# Editing an antibody against a bacterial carrier protein

The target is D-alanine--poly(phosphoribitol) ligase subunit 2, a small bacterial carrier protein. The binding site is a largely helical, acidic surface with an adjoining loop and a few hydrophobic patches. The binder is an antibody Fv.

Target sequence: MEKVRDFVTEYIQREYTISEQMDIMELNYIETGYIDSLGLVQFIATIEDEFAIEFTEDELENPDIKVVGKLIHLIEKKIDGREM

Starting design: VH: QVQLQQSDAELVKPGASVKISCKASGYTSKTPEMHWVKQKPEQGLEWIGYIIPLVDFTKYNEKFKGKATLTADKSSSTAYMQLNSLTSEDSAVYFCKMGAFLYWGQGTTLTVSS VL: DIVMTQSQKFMSTSLGNRVSVTCKASQNIGYSLAWFQQKPGQSPKTLIYSADSRFSGVPDRFTGSGSGTDFTLTINNVQSEDLAEYFCQQSRNEPRTFGGGTKLEIK

Folding the sequences together gives this model.
């Protein structure tokens, strides 16, 4: 799912400067302050639009959604499950 | 199935204002983006902006700032677009679109006649 | 603003043929491109999103391809109901601009 990684990482890098020493896939973009609560809602809405998916309330409350690599995995899983 | 039902066609005089509605149903997302698009014959499609009703956040195409105002009523799952200071250039079909489901409303024809 | 260019405004083809509609972006938009079909008097209908993902209920004879700046909608085995106008739209940057459209005629 090259498209998902490309979209998510570019979105974060376009909106925020990422340290060269940080592995972006391990980044918790909420706890580091890169994205606040309004920004999270905007980010999720944009992802849902881009990939035609819906996040459940349980998924949005799961702390894994705040980590770039885990968010990408969740998006890919939802895309694969929808395409069945 | 997602359904977007827009309000009926409008015939209005120059200088007036109009408020077009878009009622959404059949979705479960908490964070839908409700987009608005203008279509004139021979001029194609133009993106107006969107609203995220959950947080009352709006984003506008610069060309439509001051012309369009986007609002929403979360309790009725209805998005609104108000168009102000109408001229004949505002005569068009206006569509709402829910981004998460890539579904379009049926369109609302606005005719501004002098 | 990102300019989306559909260089062919009109295309003519025959039933059963393959036709390709192109769309060029003025800058890199990755995969953030959608294709819509619009028949006269109707609202647009989504065919393709994310450059190559087919929307629910769209026949598999519609395929999207490309990334970056050059994108193609391919219609295989053209049917009479494919008489429509086809638009691209980018969603990478705001404003989310549309191409000018390509009208497909069937002989």
């Amino acid at each position: 799912m090259e498209k998902v990684r490309d979209f998510v990482t570019e979105y974060i890098q376009r909106e925020y400067t990422i340290s060269e020493q940080m592995d972006i896939m391990e980044l918790n973009y909420i706890e580091t302050g890169y994205i606040d609560s309004l920004g999270l809602v905007q980010f999720i809405a944009t992802i849902e639009d881009e990939f035609a998916i819906e996040f459940t309330e349980d998924e949005l409350e799961n702390p894994d959604i705040k980590v770039v690599g885990k968010l990408i995995h969740l998006i890919e899983k939802k895309i694969d499950g929808r395409e069945m | 199935q997602v359904q977007l039902q827009q309000s009926d066609a409008e015939l209005v005089k120059p200088g007036a204002s109009v408020k077009i509605s878009c009622k959404a149903s059949g979705y479960t997302s908490k964070t839908p983006e409700m987009h608005w698009v203008k279509q004139k014959p021979e001029q194609g499609l133009e993106w107006i902006g969107y609203i995220i009703p959950l947080v009352d956040f709006t984003k506008y195409n610069e060309k439509f700032k001051g012309k369009a105002t986007l609002t929403a009523d979360k309790s009725s799952s209805t998005a609104y677009m108000q168009l102000n200071s109408l001229t004949s250039e505002d005569s068009a079909v206006y569509f709402c679109k829910m981004g998460a489901f890539l579904y379009w409303g049926q369109g609302t024809t606005l005719t501004v006649s002098s | 603003d990102i300019v989306m260019t559909q260089s062919q405004k009109f295309m003519s083809t025959s039933l059963g043929n393959r036709v390709s509609v192109t769309c060029k972006a003025s800058q890199n938009i990755g995969y953030s491109l959608a294709w819509f079909q619009q028949k006269p008097g109707q609202s647009p209908k989504t065919l393709i999103y994310s450059a190559d993902s087919r929307f629910s209920g769209v026949p598999d004879r519609f395929t999207g391809s490309g990334s970056g700046t050059d994108f193609t909608l391919t219609i295989n085995n053209v049917q009479s109901e494919d008489l429509a106008e086809y638009f691209c739209q980018q969603s990478r940057n705001e404003p989310r601009t549309f191409g000018g459209g390509t009208k497909l005629e069937i002989k």

All structures and binding outcomes here are computational estimates, and none has been measured.

Binder residues carry the prefix HC (heavy chain, VH) or LC (light chain, VL); unprefixed residues belong to the target. Numbering runs sequentially along each chain. Each candidate is built on, and compared with, the best design so far. Only improvements carry forward.

## Candidate 1

Would you keep or drop the variant with HC E33N and HC A100E?

Prediction: Drop it; binding suffers.

Originally, HC E33 (CDR-H1) hydrogen-bonds to T46 but sits near the like-charged D49, while HC A100 (CDR-H3) rests against E48. The variant cannot be placed reliably. Moving a negative charge next to E48 may simply create a new repulsion.

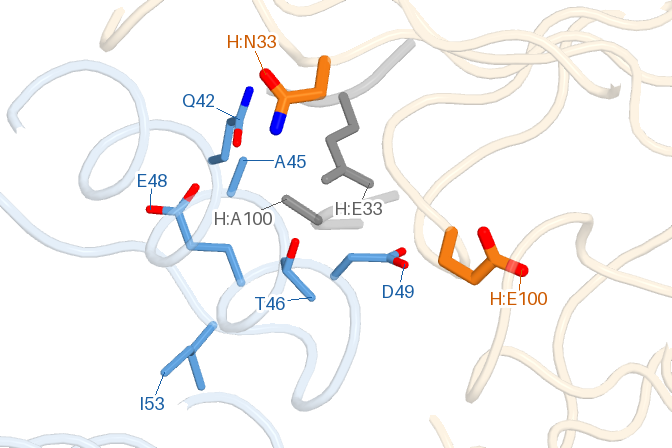
HC E33N and HC A100E overlaid on the earlier pose near E48 and D49, with old side chains gray, new ones orange and target residues blue. In every panel, a dashed line is a polar contact in that particular model; only those that persist from model to model count as bonds in the text.

## Candidate 2

Is the variant with LC Y49F and LC S50K worse at binding than the best design so far?

Prediction: Yes, far worse.

Framework residue LC Y49 lies against F51 and A52 and hydrogen-bonds to R82; LC S50 (CDR-L2) hydrogen-bonds to K3 and the E50 backbone. No dependable pose emerges. The edits remove both hydroxyls, and the new lysine may repel K3.

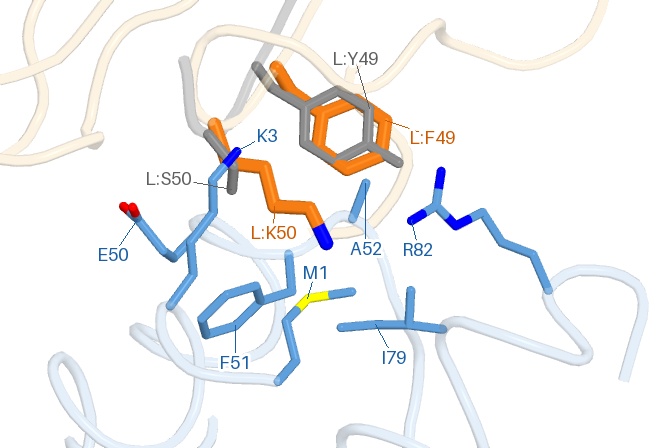
LC Y49F and LC S50K near K3, F51 and R82.

## Candidate 3

Would HC E33Y, LC D52S and LC F55H tighten or loosen the grip on the target?

Prediction: Loosen it.

LC D52 (CDR-L2) forms a salt bridge with K3 that serine cannot supply, and tyrosine at HC 33 offers D49 no opposite charge. LC F55 has no stable contact beforehand. With the new pose uncertain, these explanations are tentative.

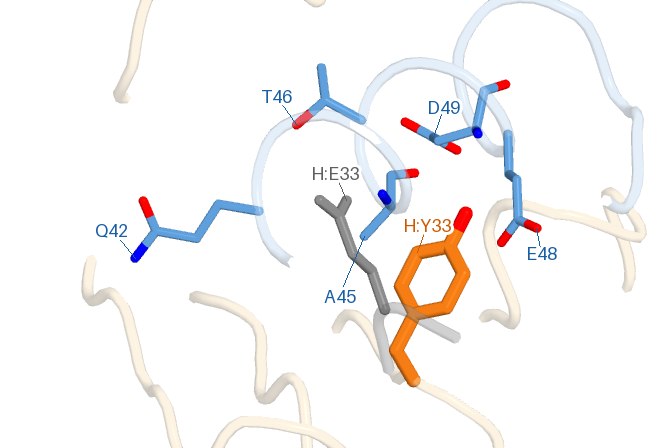
HC E33Y overlaid on the earlier pose near A45, T46 and D49.

## Candidate 4

Would HC T28K, HC E33R and HC F101R disrupt binding?

Prediction: No, they enhance it.

HC R33 replaces the like-charge pairing with salt bridges to E48 and D49. HC K28 (CDR-H1) and HC R101 (CDR-H3) both form salt bridges with E54, replacing hydrogen bonds and packing, respectively. HC H35 gains a hydrogen bond to D49, while HC S29 loses its contacts. Charge matching probably drives the gain, though no edit is isolated. All three carry forward.

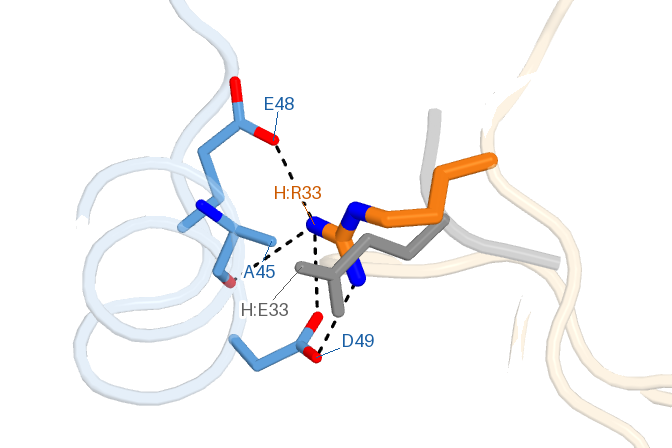
HC E33R beside A45, E48 and D49, with the old binder overlaid on the new pose.

## Candidate 5

Would you keep or drop HC P32Y, HC D56G, LC G30R and LC S53N together?

Prediction: Keep them; binding improves.

LC R30 (CDR-L1) adds a salt bridge to E10 where glycine made no lasting contact. LC N53 (CDR-L2) turns a faint contact with K3 into a hydrogen bond. HC Y32 only grazes E48, and HC 56 stays out of contact. The pose also shifts, restoring HC S29's hydrogen bonds but breaking HC R33's bridge to E48, so credit is hard to assign. All four carry forward.

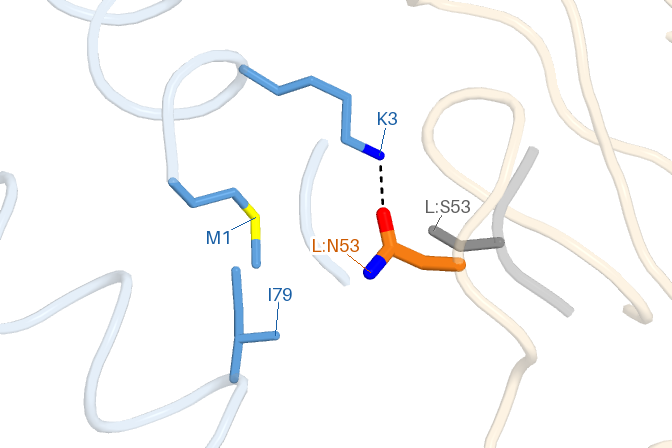
LC S53N near M1, K3 and I79.

## Candidate 6

Is the variant with HC Y27V, HC S29G, HC F57I and LC S56L worse at binding than the best design so far?

Prediction: Yes, worse.

Glycine at HC 29 (CDR-H1) gives up hydrogen bonds to E48 and E54, a likely cost, and HC V27 loses a light contact with E54. HC I57 (CDR-H2) keeps Q42 and adds L38, while LC L56 merely brushes M84.

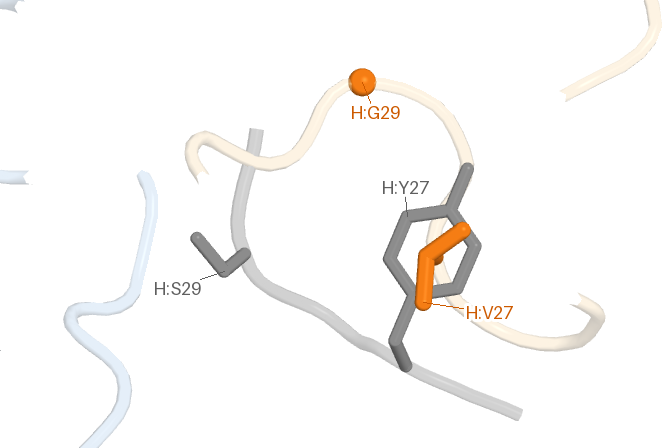
HC S29G and HC Y27V, with the old binder overlaid on the new pose and no target residue close enough to draw.

## Candidate 7

Would HC S29D, HC T31S, HC Y32N and LC S91V tighten or loosen the grip?

Prediction: Loosen it greatly.

HC D29 trades hydrogen bonds for a negative charge beside E54. HC S31 (CDR-H1) still bonds to E48 but, lacking threonine's methyl, loses V41 and I44. Both changes plausibly hurt. Contacts at HC 32 and LC 91 remain marginal.

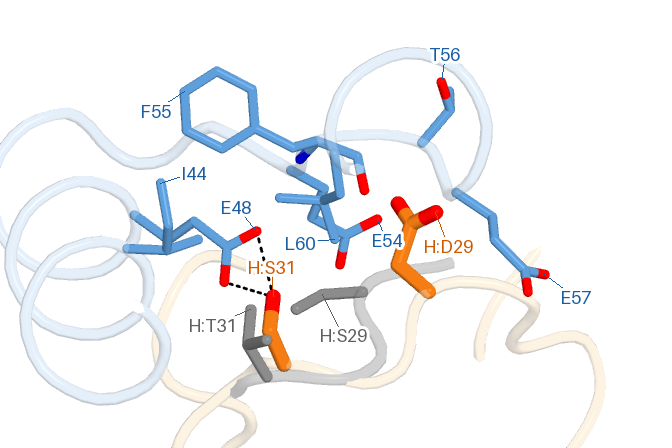
HC T31S and HC S29D near I44, E48 and E54.

## Candidate 8

Would HC T31D, LC Y31W, LC S50G and LC S56A disrupt binding?

Prediction: Yes, severely.

HC D31 loses threonine's packing and hydrogen bond and probably repels E48. LC G50 retains only its backbone bond to K3. LC W31 (CDR-L1) extends its packing from K3 to F7, E50 and F51, apparently without compensating. LC 56 stays clear of the target.

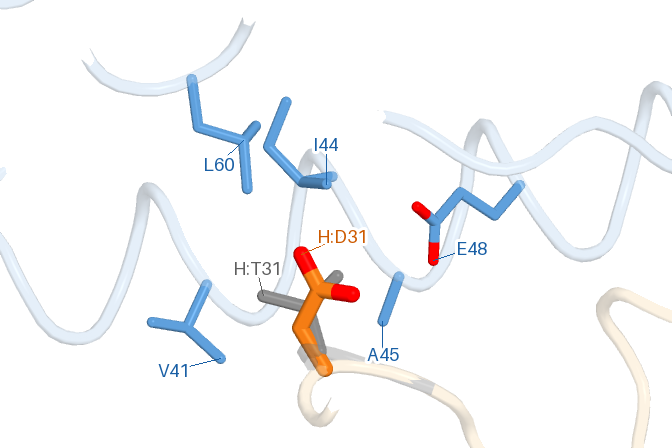
HC T31D near V41, I44 and E48.

## Candidate 9

Would you keep or drop LC S32K, LC Y49V and LC S50Y together?

Prediction: Drop them; binding suffers badly.

LC V49 no longer covers F51 and A52. LC Y50 reaches F51 and bonds to E50 but forfeits serine's hydrogen bonds to K3. LC K32 (CDR-L1) swaps a hydrogen bond to E50 for a salt bridge to E10. The new contacts seem poor substitutes for the old.

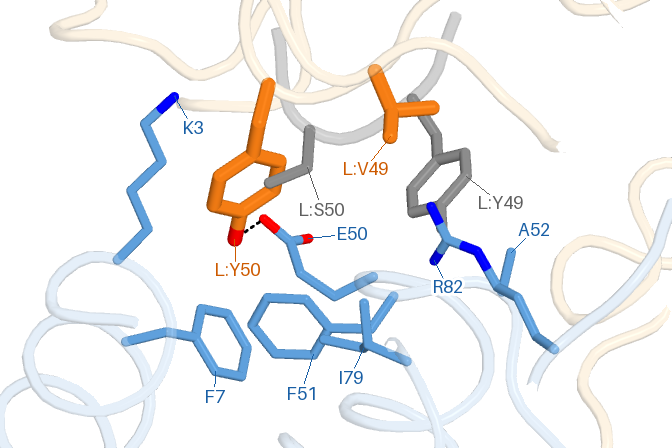
LC S50Y and LC Y49V near K3, E50, F51 and A52.

## Candidate 10

Is the variant with HC K30T and LC F55H worse at binding than the best design so far?

Prediction: No, it's better.

HC T30 (CDR-H1) exchanges lysine's salt bridge with E57 for hydrogen bonds to the backbones of F55 and E57. HC A100 gains a backbone hydrogen bond to D49, while LC H55 gives up phenylalanine's contact with A52. A closer backbone fit may outweigh the lost charge pair. Both edits carry forward.

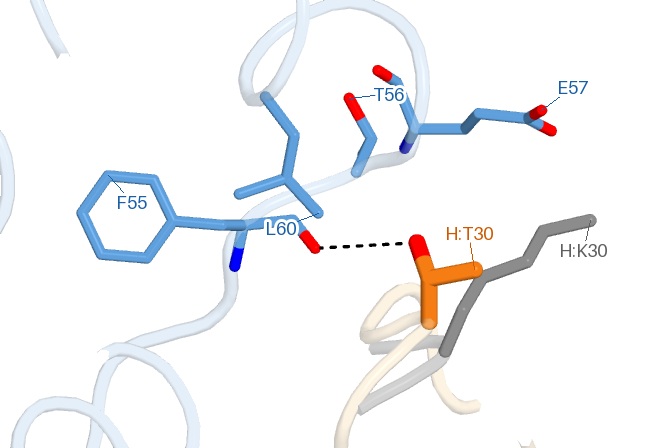
HC K30T near F55, T56 and E57.

## Candidate 11

Would HC R33I, LC Y49K, LC S56P and LC S91R tighten or loosen the grip?

Prediction: Loosen it greatly.

HC I33 touches D49 but loses arginine's salt bridge there and its hydrogen bond to T46. LC K49 and LC R91 (CDR-L3) both pair with D49, and LC P56 meets R82. However, the tyrosine's packing on F51 and A52 disappears, as do backbone bonds from CDR-H1 to E54. Where a positive charge sits appears to matter.

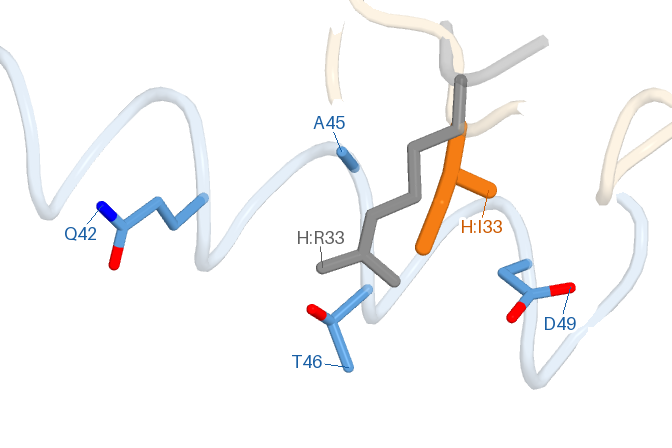
HC R33I near A45, T46 and D49.

## Candidate 12

Would HC L54M and LC S56V disrupt binding?

Prediction: Yes, binding weakens.

HC M54 (CDR-H2) packs more fully against V41 than leucine does, and LC 56 remains out of contact. HC T30 loses its bond to the E57 backbone, which may contribute, but the contacts offer no clear explanation.

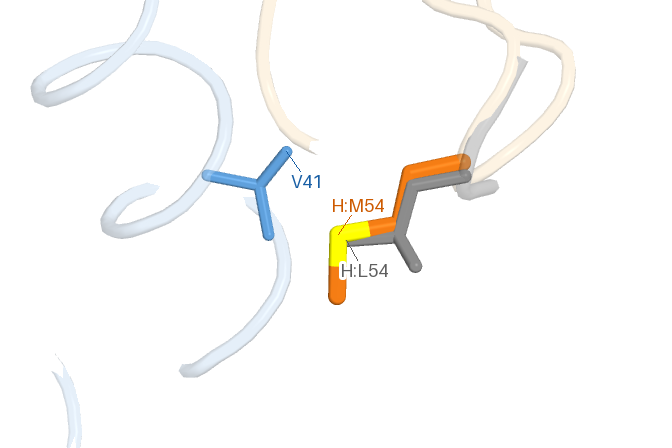
HC L54M beside V41.

## Candidate 13

Would you keep or drop HC T30I, LC Y49D and LC S91A together?

Prediction: Drop them; binding suffers.

HC I30 leans on E57 and L60 but loses both hydrogen bonds to the target's backbone. LC D49 pairs with R82 while abandoning F51 and A52, and two hydrogen bonds to K3 vanish nearby. LC 91 still only skims E50. The losses probably outweigh the gains.

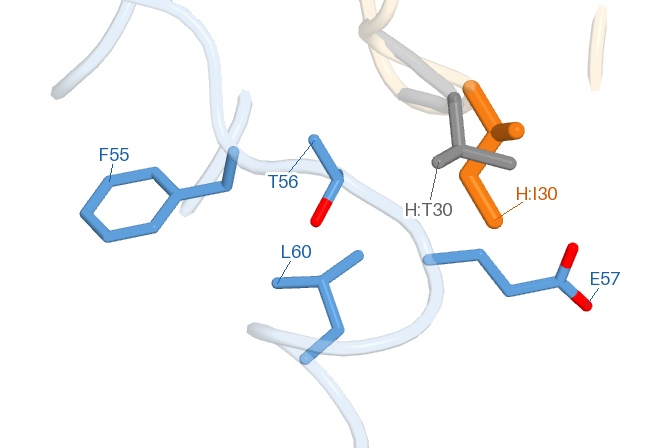
HC T30I near F55, E57 and L60.

## Candidate 14

Is the variant with HC K28E, LC Y31K, LC D52I and LC R92S worse at binding than the best design so far?

Prediction: Yes, far worse.

Beforehand, HC K28 contacts E54, LC Y31 and LC D52 engage K3, and LC R92 (CDR-L3) pairs with E10. The variant has no trustworthy pose. It removes two salt-bridge partners and may set like charges against both E54 and K3.

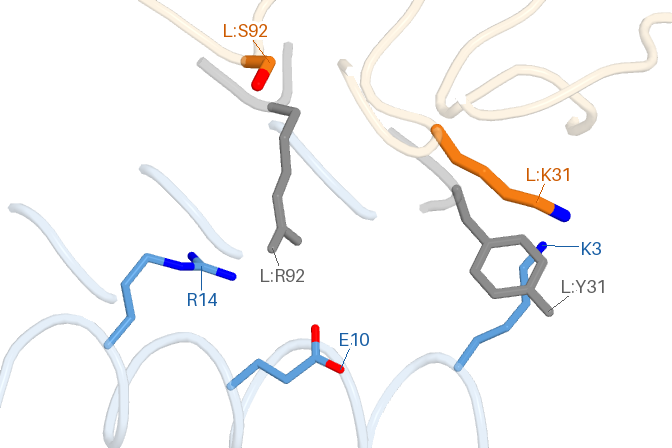
LC Y31K and LC R92S near K3, E10 and R14.

## Candidate 15

Would LC N53Y and LC R96K tighten or loosen the grip?

Prediction: Neither, likely.

LC Y53 replaces a hydrogen bond to K3 with packing against K3, F51 and I79. LC K96 (CDR-L3) loses arginine's salt bridge to D49. Gain and loss may cancel, and neither edit carries forward.

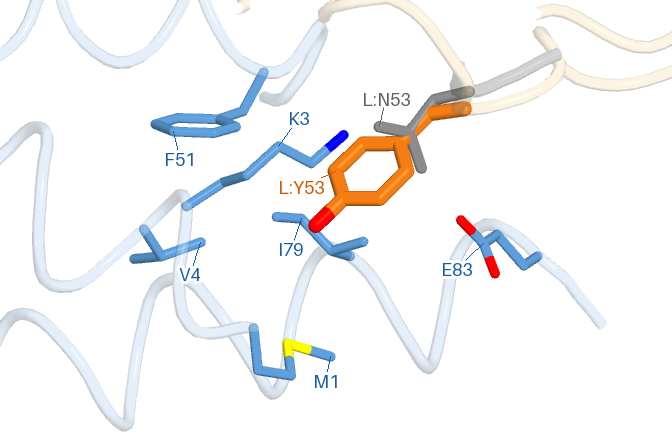
LC N53Y near K3, F51 and I79.

## Candidate 16

Would HC R33W and LC R92L disrupt binding?

Prediction: Yes, severely.

The two arginines form salt bridges with D49 and E10, respectively, which neutral replacements cannot provide. The variant's placement is unreliable, but losing those pairs probably costs more than relieving LC R92's repulsion with R14 saves.

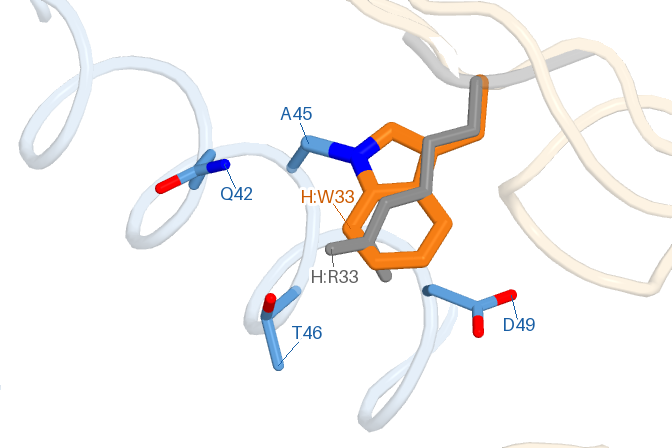
HC R33W near A45, T46 and D49.

## Candidate 17

Would you keep or drop HC S29H, HC H35R and LC Y49L together?

Prediction: Drop them; binding suffers badly.

HC R35 (CDR-H1) turns a hydrogen bond to D49 into a salt bridge. HC H29 bonds to the F55 backbone but loses serine's bonds to E48 and E54, and its neighbors lose contacts too. LC L49 only grazes F51 and A52. A disturbed CDR-H1 and thinner packing may explain the decline.

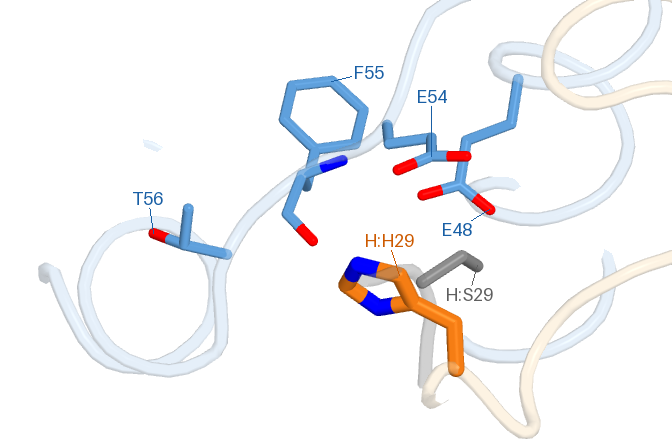
HC S29H near E48, E54 and F55.

## The resulting design

Candidate 10 is the best overall, combining its edits with those of candidates 4 and 5. It is predicted to bind far better than the starting design, with a confidently modelled interface.

Final design: VH: QVQLQQSDAELVKPGASVKISCKASGYKSTTYRMHWVKQKPEQGLEWIGYIIPLVGFTKYNEKFKGKATLTADKSSSTAYMQLNSLTSEDSAVYFCKMGARLYWGQGTTLTVSS VL: DIVMTQSQKFMSTSLGNRVSVTCKASQNIRYSLAWFQQKPGQSPKTLIYSADNRHSGVPDRFTGSGSGTDFTLTINNVQSEDLAEYFCQQSRNEPRTFGGGTKLEIK

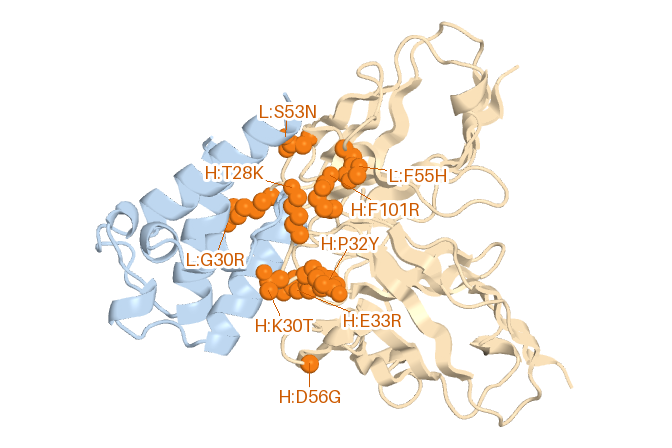
The final complex, with the target pale blue, the binder pale orange and side chains that differ from the start as orange spheres.

## What this target wants

Every candidate combines edits, so single-position lessons remain inferences.

The predictions favor well-placed positive residues facing the acidic surface: HC R33 and LC R96 at D49, HC K28 and HC R101 at E54, and LC R30 and LC R92 at E10. The basic K3 instead suits LC D52 and the hydrogen-bonding LC S50 and LC N53.

They also favor small hydroxyl-bearing residues at HC 29 to 31, fitted against E48 and the stretch from E54 to E57. Hydrophobic contact comes from HC I52, HC V55 and HC F57 around L38 and V41, and from LC Y49 over F51 and A52.

The predictions argue against acidic side chains near E48, D49 or E54, lysine facing K3, and neutral replacements for HC R33. Every candidate altering HC S29, HC T31, LC Y49 or LC S50 is predicted to bind worse, so avoid trading their contacts for extra bulk or a new salt bridge.